Target, pyruvate kinase from Bacillaceae: MEIQSPAAKPLQIKEGKGLNLPDSLLSLNLPALTEKDLADIPFIVNHADILGISFVHSPLDLIKLRQELEILGRTDIGVIAKIETKDACHNLARIILEGLHFKRFGIMLARGDLAVEVGLENLAYVQDEVLTICQAAYTPVIWATGVLEKLTKKGIPTRAEMTDAAYGTRANCIMLNKGKFVLDALKMLVKLVNTGEADPLRQKKLIDLTAQFGIFNKNSSRLD

Starting binder: MRRRRRRRSRHFVIPGKALFEAPKPVIAIDGFDLAELREDLREDRRRREAGEIDDGIDPEELIRSGKIVPNVDDIDDDREEIIEMREWLDA

Computed backbone of the complex, before any changes:
């Protein structure tokens, strides 16, 4: 309905002018990979095992990347799509489906930019939904932006960021930023990961209750 | 160097495959300076060998085993650092 052929009107995407054409079928007016990005890819594939790509809005961004990797004979490199816009969230399932064409594919929750895009009041719900979808799709997730930020910068964490970091252990990777106390933050994350697995009662009891929840849901007798 | 901060998201590289293979979360360090990281690791090792730290966590061993991965977020200005990081990890 809304397809009023915006391309017929010279919808000039001003450099840096965040003009956003709400065409969710994503007729790309801007390349997801610039000429410079394309020039960088040969260096990347020779020196890294994983490439993270920014500004993924739709599957088209991944299709272009895969074509370039095919030319280089390096489709074996791991690819991480950064999820940092509303469009990426709306297209998440399609992005994941396109990602299956890569031998190794995952996503990164870039929560700084994502918070701006979806609103800070919605961030917690969006990040939980992305985690849930990716877990169901067996898609690795990098938990990123602001993890243990006060600890890394000032040496003392807040309770809120400890809770955030612990929640992030559900992801496949937790990303810290650099800072004076980055080794302290790294050690704290190691402890958080190990505590979750070193306490089988906490882990297995929760898992057992989840299985018993299924029994409770299937059993029409009244819950106790 | 500080004027080099671009406001847009950047491509990044990780020199390890553990993200896709490990049953436990890996830890990534974004935007690190390799010289600073190596200095911090050397001091941590010195203190550990001197008995000043006994937490059972050796960050250099974790990095070399792929449990902790360094990440570089600006390919343009960090090409040499990416190469050095790769060589350091491979050594």
């Amino acid at each position: 309905m809304e397809i009023q052929s915006p391309a017929a009107k010279p919808l000039q995407i001003k450099e840096g002018k965040g003009l956003n054409l709400p065409d969710s079928l994503l007729s790309l007016n801007l390349p997801a990979l610039t000429e410079k990005d394309l020039a960088d890819i040969p260096f990347i594939v020779n020196h890294a095992d994983i490439l993270g790509i920014s500004f993924v809005h739709s599957p088209l961004d991944l299709i272009k990347l895969r074509q370039e990797l095919e030319i280089l004979g390096r489709t074996d490199i791991g690819v991480i799509a950064k999820i940092e816009t509303k469009d990426a969230c709306h297209n998440l399932a399609r992005i994941i489906l396109e990602g299956l064409h890569f031998k190794r594919f995952g996503i990164m929750l870039a929560r700084g930019d994502l918070a701006v895009e979806v609103g800070l009041e919605n961030l917690a719900y969006v990040q939980d939904e992305v985690l849930t979808i990716c877990q169901a799709a067996y898609t690795p997730v990098i938990w990123a932006t602001g993890v243990l930020e006060k600890l890394t910068k000032k040496g003392i964490p807040t309770r809120a960021e400890m809770t955030d970091a612990a929640y992030g252990t559900r992801a496949n990777c937790i990303m810290l930023n650099k800072g004076k106390f980055v080794l302290d933050a790294l050690k704290m994350l190691v402890k958080l990961v190990n505590t979750g697995e070193a306490d089988p009662l906490r882990q297995k009891k929760l898992i057992d209750l989840t299985a018993q929840f299924g029994i409770f849901n299937k059993n029409s007798s009244r819950l106790d | 160097m500080r004027r080099r901060r671009r406001r847009r998201s950047r491509h990044f590289v990780i020199p390890g495959k553990a993200l896709f293979e490990a049953p436990k979360p890996v830890i990534a360090i974004d935007g690190f300076d390799l010289a600073e990281l190596r200095e911090d690791l050397r001091e941590d090792r010195r203190r550990r060998e001197a008995g000043e730290i006994d937490d059972g966590i050796d960050p250099e061993e974790l990095i070399r085993s792929g449990k902790i991965v360094p990440n570089v977020d600006d390919i343009d200005d960090d090409r040499e650092e990416i190469i050095e990081m790769r060589e350091w990890l491979d050594a």

All structures and outcomes here are computed rather than measured, so read every effect on binding as a prediction.

## Mutant 1: H11->L and I75->L

Replacing H11->L and I75->L in the binder is predicted to be harmless, though no help. On the first strand, H11 hydrogen-bonds to target D37 and rests against I53. Leucine gives up that bond but reaches the target's hydrophobic I41 and I44. In a loop, L75 keeps isoleucine's contacts with target D40 and I44 but loses F43. Gains and losses may cancel, and the starting binder remains the best design so far.

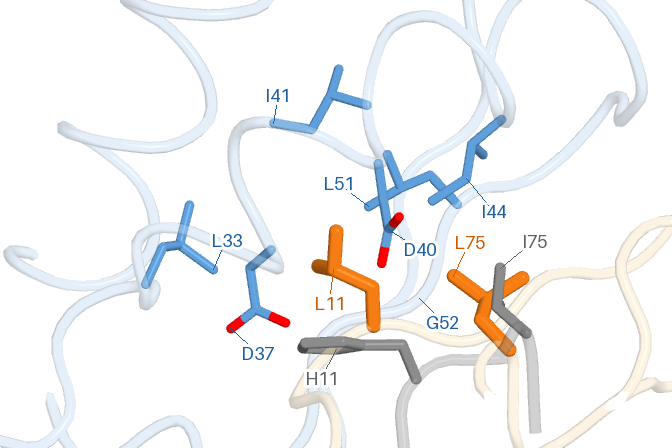
H11->L and I75->L near target D37, D40, I41 and I44, with old side chains gray, new ones orange and target residues blue. In every panel, a dashed line is a polar contact in that particular model; the description keeps to bonds found in a majority of the models.

## Mutant 2: H11->F

With H11->F alone, the modelled interface is about as good as before. The ring fills more of the target's hydrophobic patch, adding L33, I41, I44, L51 and L65, but cannot hydrogen-bond to D37. Binder R10 gains polar contacts, while L19 and I29 lose some packing. A richer set of contacts need not mean better predicted binding, and the replacement is not kept.

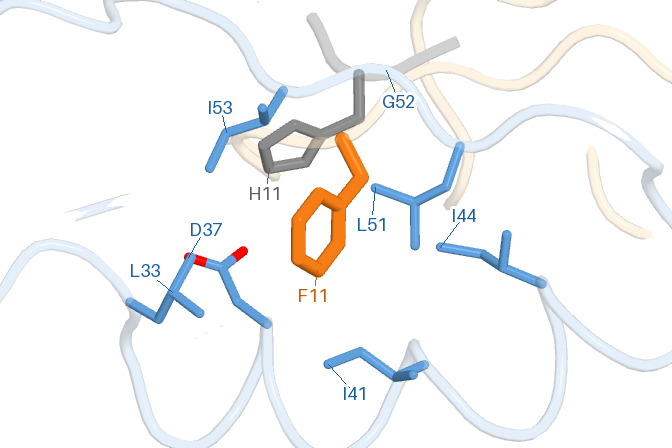
H11->F among target L33, D37, I41, I44, L51 and I53.

## Mutant 3: E21->L and I68->R

The pair E21->L and I68->R is predicted to be harmful and is discarded. Binder loop position 21 only grazes the target, at R104 before and T210 after. On the third strand, I68 lies against target L186, whereas arginine finds no stable partner. The binder shifts, and its I29 also leaves L186. A charge plausibly suits this hydrophobic spot poorly, although neither replacement is tested alone.

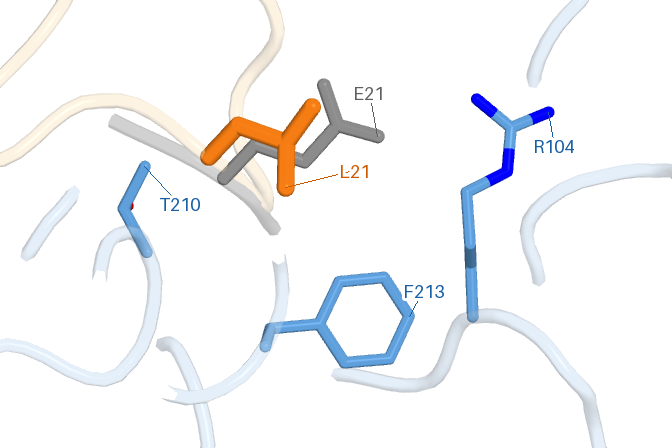
E21->L with target R104, T210 and F213.

## Mutant 4: F12->M

F12->M leaves the modelled interface no better or worse. On the first strand, F12 nestles against target G52, I80, K82 and M108 and forms a backbone hydrogen bond with G52. Methionine loses all this and merely brushes I44, A48 and I50. The contacts do not explain why this is tolerated. F12 stays.

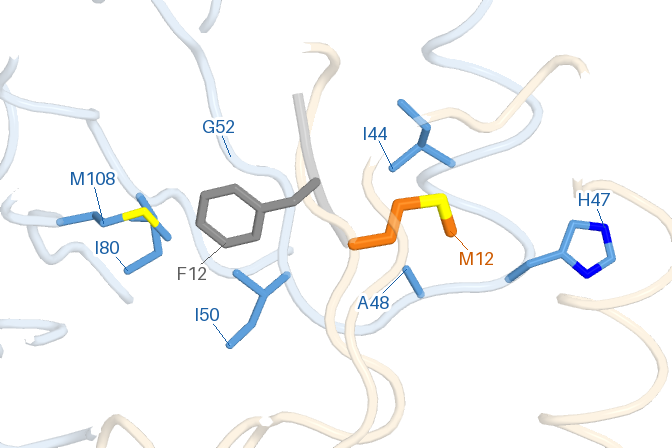
F12->M with target I44, A48, I50, G52, I80 and M108.

## Mutant 5: R10->E and K24->H

Two loop replacements, R10->E and K24->H, are predicted to be neutral together. The binder settles differently, and position 10 exchanges a backbone hydrogen bond to target S54 for a salt bridge with K82. H24 still touches target E197 but lacks lysine's salt bridge to it and its contact with V193. One charge pair may offset the other, and neither replacement is kept.

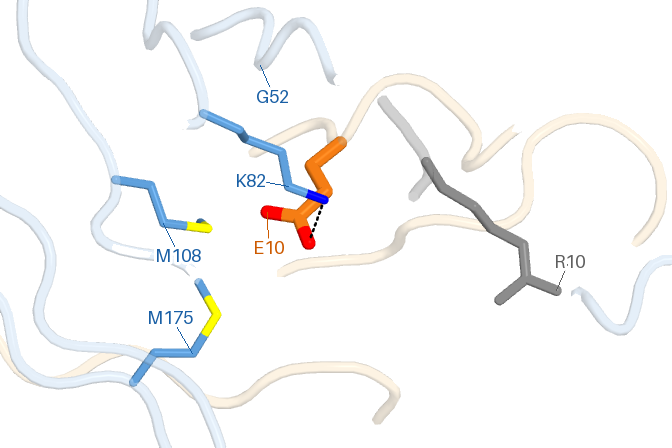
R10->E near target G52, K82, M108 and M175, with the old binder overlaid on the new pose.

## Mutant 6: D30->I and R86->V

Combining D30->I with R86->V makes little predicted difference. On the binder's second strand, I30 retains the backbone hydrogen bonds to target L176 and K178 and the contact with M175, and adds N177. On the third helix, valine cannot reproduce R86's salt bridge with target D49. The mutant is set aside.

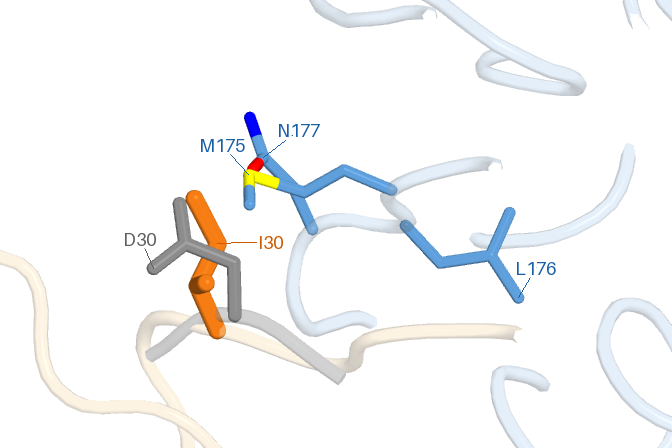
D30->I beside target M175, L176 and N177.

## Mutant 7: P15->G and D30->E

P15->G with D30->E is predicted to be harmless, but earns no place in the design. At the first strand's end, P15 hardly reaches target D49, while glycine forms a backbone hydrogen bond to it. Binder V13 gains backbone bonds too, but F12 leaves target G52, I80 and K82, suggesting a rearranged strand. E30 repeats aspartate's contacts.

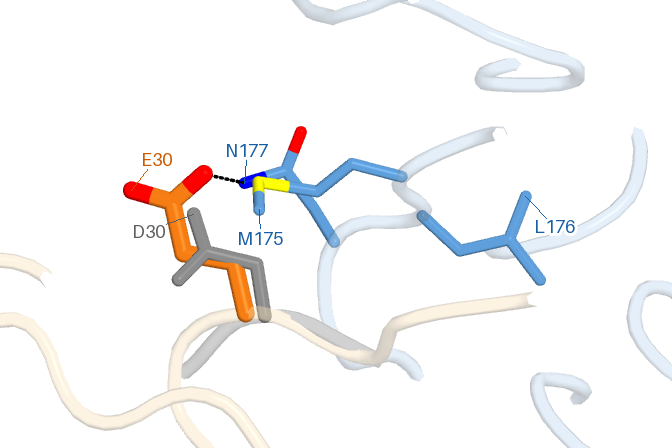
D30->E with target M175, L176 and N177.

## Mutant 8: R8->K and D76->E

The modelled interface holds steady after the conservative loop replacements R8->K and D76->E. Neither residue at binder position 8 makes lasting contact. E76 preserves the salt bridge to target K36 and no longer crowds the like charge of D40. That relief apparently matters little, and neither is adopted.

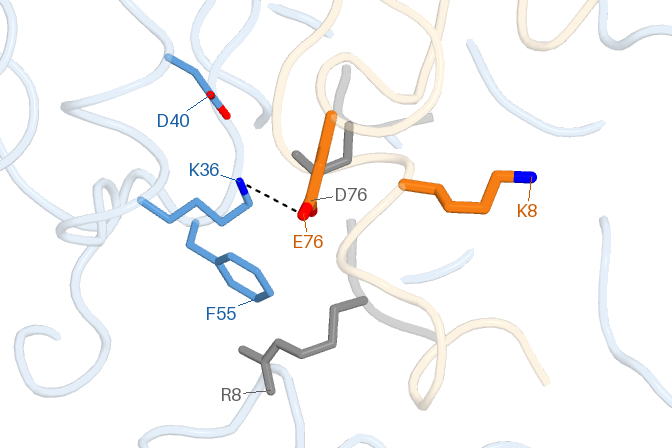
D76->E and R8->K with target K36, D40 and F55.

## Mutant 9: R48->Q

R48->Q has no clear predicted effect. On the binder's first helix, arginine sits near the similarly charged target K187, which neutral glutamine only skims. Any repulsion is probably weak, perhaps because binder D44 and D55 already pair with that lysine. R48 stays.

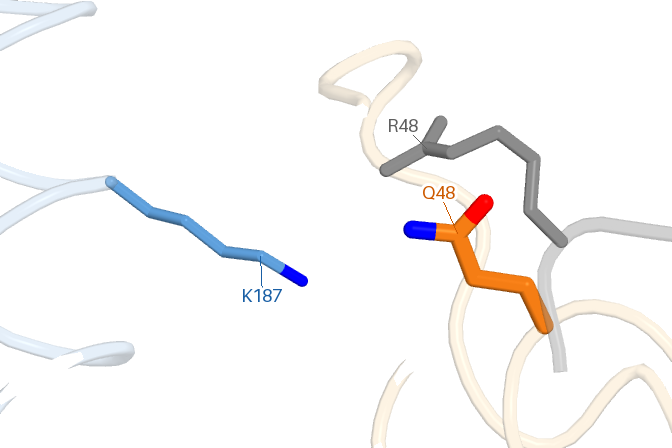
R48->Q near target K187.

## Mutant 10: D30->E

On its own, D30->E is predicted to be neutral. Although the binder shifts, glutamate keeps the contact with target M175 and the backbone bonds to L176 and K178. A longer acid offers nothing new here, so the starting binder is still the best design so far.

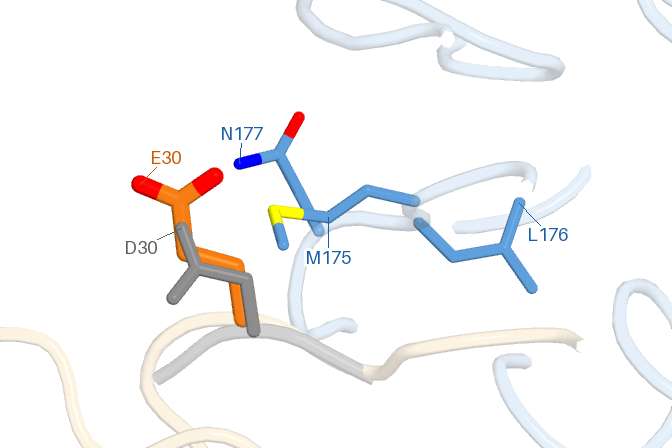
D30->E next to target M175, L176 and N177.

## Mutant 11: V13->A and I68->D

With V13->A and I68->D, the modelled interface deteriorates sharply. On the first strand, alanine loses valine's hold on target I44 and A48, while D68 loses L186. The binder moves, and its L19, F20 and I27 shed hydrophobic contacts. Both mutants with a charge at position 68 fare badly, suggesting a need for a nonpolar side chain, though V13->A may share the blame here. Both replacements are dropped.

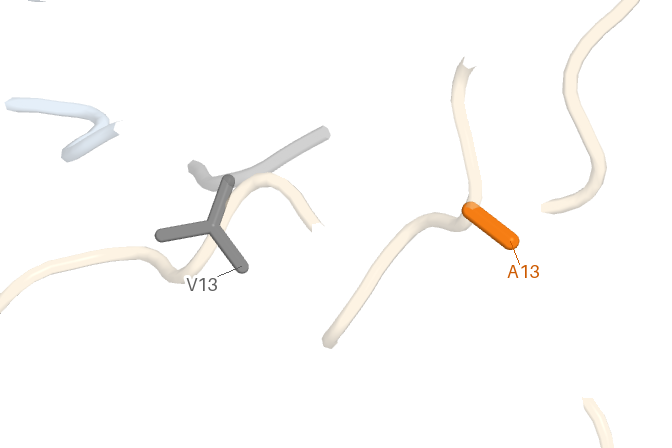
V13->A, with the old binder overlaid on the new pose and no target residue near enough to draw.

## Mutant 12: D30->T

D30->T is predicted to be helpful and gives a new best design so far. Threonine preserves the backbone bonds to target L176 and K178 and touches N177 as well as M175. A small, uncharged, beta-branched residue may suit this strand better than either acid. Isoleucine also reached N177 without a gain, albeit alongside R86->V, so that contact may not be the whole explanation.

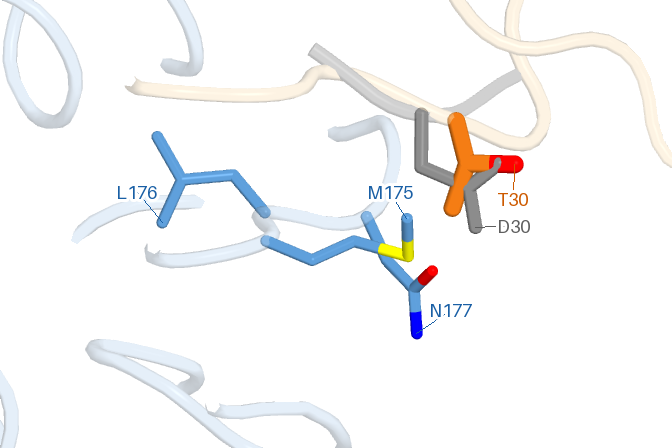
D30->T beside target M175, L176 and N177.

## Mutant 13: R4->Y

Added to the T30 design, R4->Y is predicted to be harmless but unproductive. Neither side chain engages the target consistently from this loop near the binder's N-terminus, so the ring has no evident role. It is not carried forward.

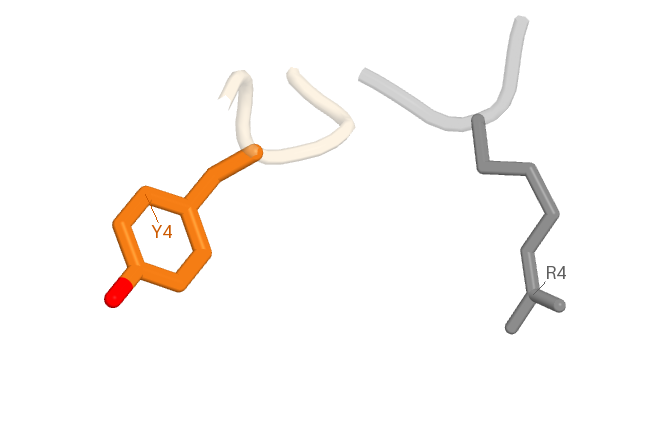
R4->Y, with the old binder superimposed on the new pose and no target residue within drawing range.

## Mutant 14: H11->F and P59->L

The modelled interface improves with H11->F and P59->L, and both join T30 in the best design so far. F11 again trades the hydrogen bond to target D37 for broad hydrophobic packing, while binder R10 gains hydrogen bonds to D37, S54 and F55. On the second helix, L59 touches target L183 and K187, just as proline did. Since H11->F alone was neutral in the starting binder, the gain may come from L59, perhaps through a steadier helix, or from the combination with F11 and T30.

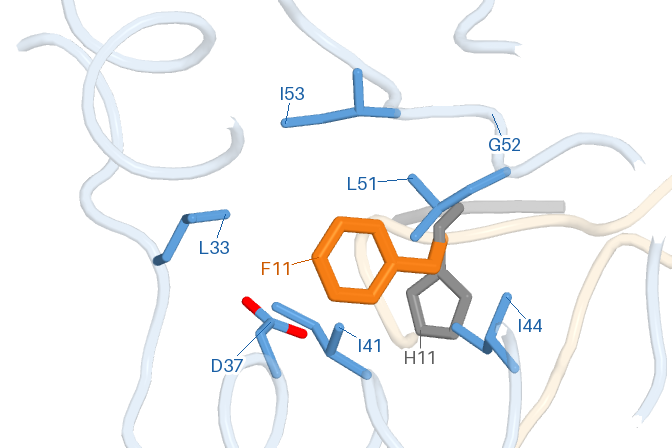
H11->F amid target L33, D37, I41, I44, L51 and I53.

## Mutant 15: R3->D and R86->H

R3->D together with R86->H leaves predicted binding much the same. Binder loop position 3 stays clear of the target with either charge. H86 loses arginine's salt bridge to target D49 and its hydrogen bond to the H47 backbone. As with valine, the loss is tolerated, suggesting these bonds are dispensable. Neither replacement is retained.

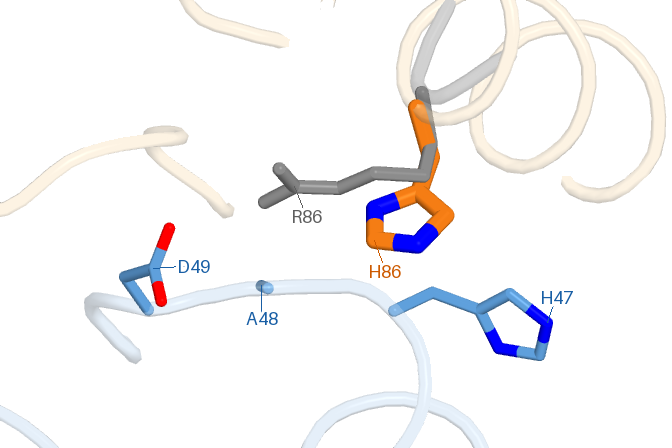
R86->H near target H47, A48 and D49.

## Mutant 16: P15->L and R79->Y

P15->L and R79->Y are predicted to be helpful as a pair, and both are kept. L15 makes only glancing contact with target H47 and D49. In a binder loop, R79 forms a salt bridge with target D40 and leans on F43, but lies near the positive K36. Tyrosine hydrogen-bonds to D40 and packs against both D40 and F43 without that like charge. This could explain the gain, though L15's share is unknown.

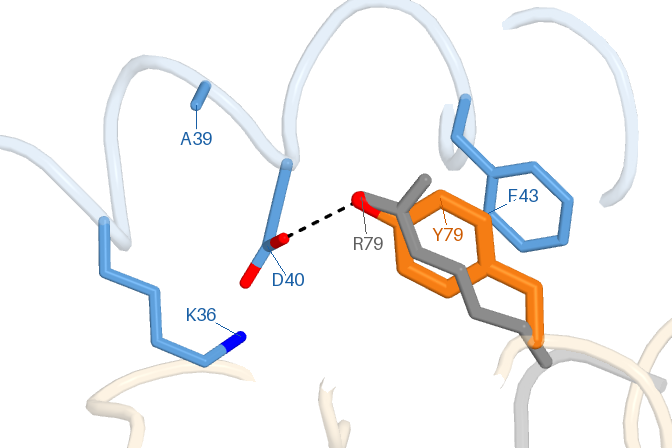
R79->Y with target K36, A39, D40 and F43.

## What the predictions favor

The best design overall carries H11->F, P15->L, D30->T, P59->L and R79->Y, and its modelled interface is far better than the starting one.

Final binder: MRRRRRRRSRFFVILGKALFEAPKPVIAITGFDLAELREDLREDRRRREAGEIDDGIDLEELIRSGKIVPNVDDIDDDYEEIIEMREWLDA

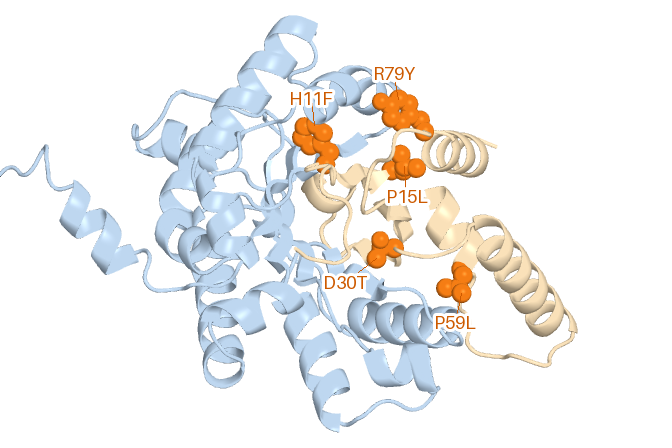
The final complex, with the target pale blue, the binder pale orange and the changed side chains as orange spheres.

The predictions favor a binder that pairs its strands with the target's: binder positions 12 and 14 with target D49, I50 and G52, and positions 26, 28 and 30 with N172, I174, L176 and K178. Hydrophobic side chains surround these backbone bonds. Binder F11 and V13 cover the patch around target I44, L19 and F20 meet I50, and I27, I29, L59 and I68 line the helix bearing L183, L186 and V190.

Threonine is preferred to an acid at binder position 30, the only gain traced to a single replacement. F11 with L59, and L15 with Y79, are supported as pairs, with tyrosine offering both a ring for target F43 and a hydroxyl for D40.

Avoid a charge at binder position 68 or a smaller side chain at 13, bearing in mind that neither was tested alone. Expect little predicted benefit from changing the binder's N-terminal arginines or merely relieving like charges at positions 48 and 76.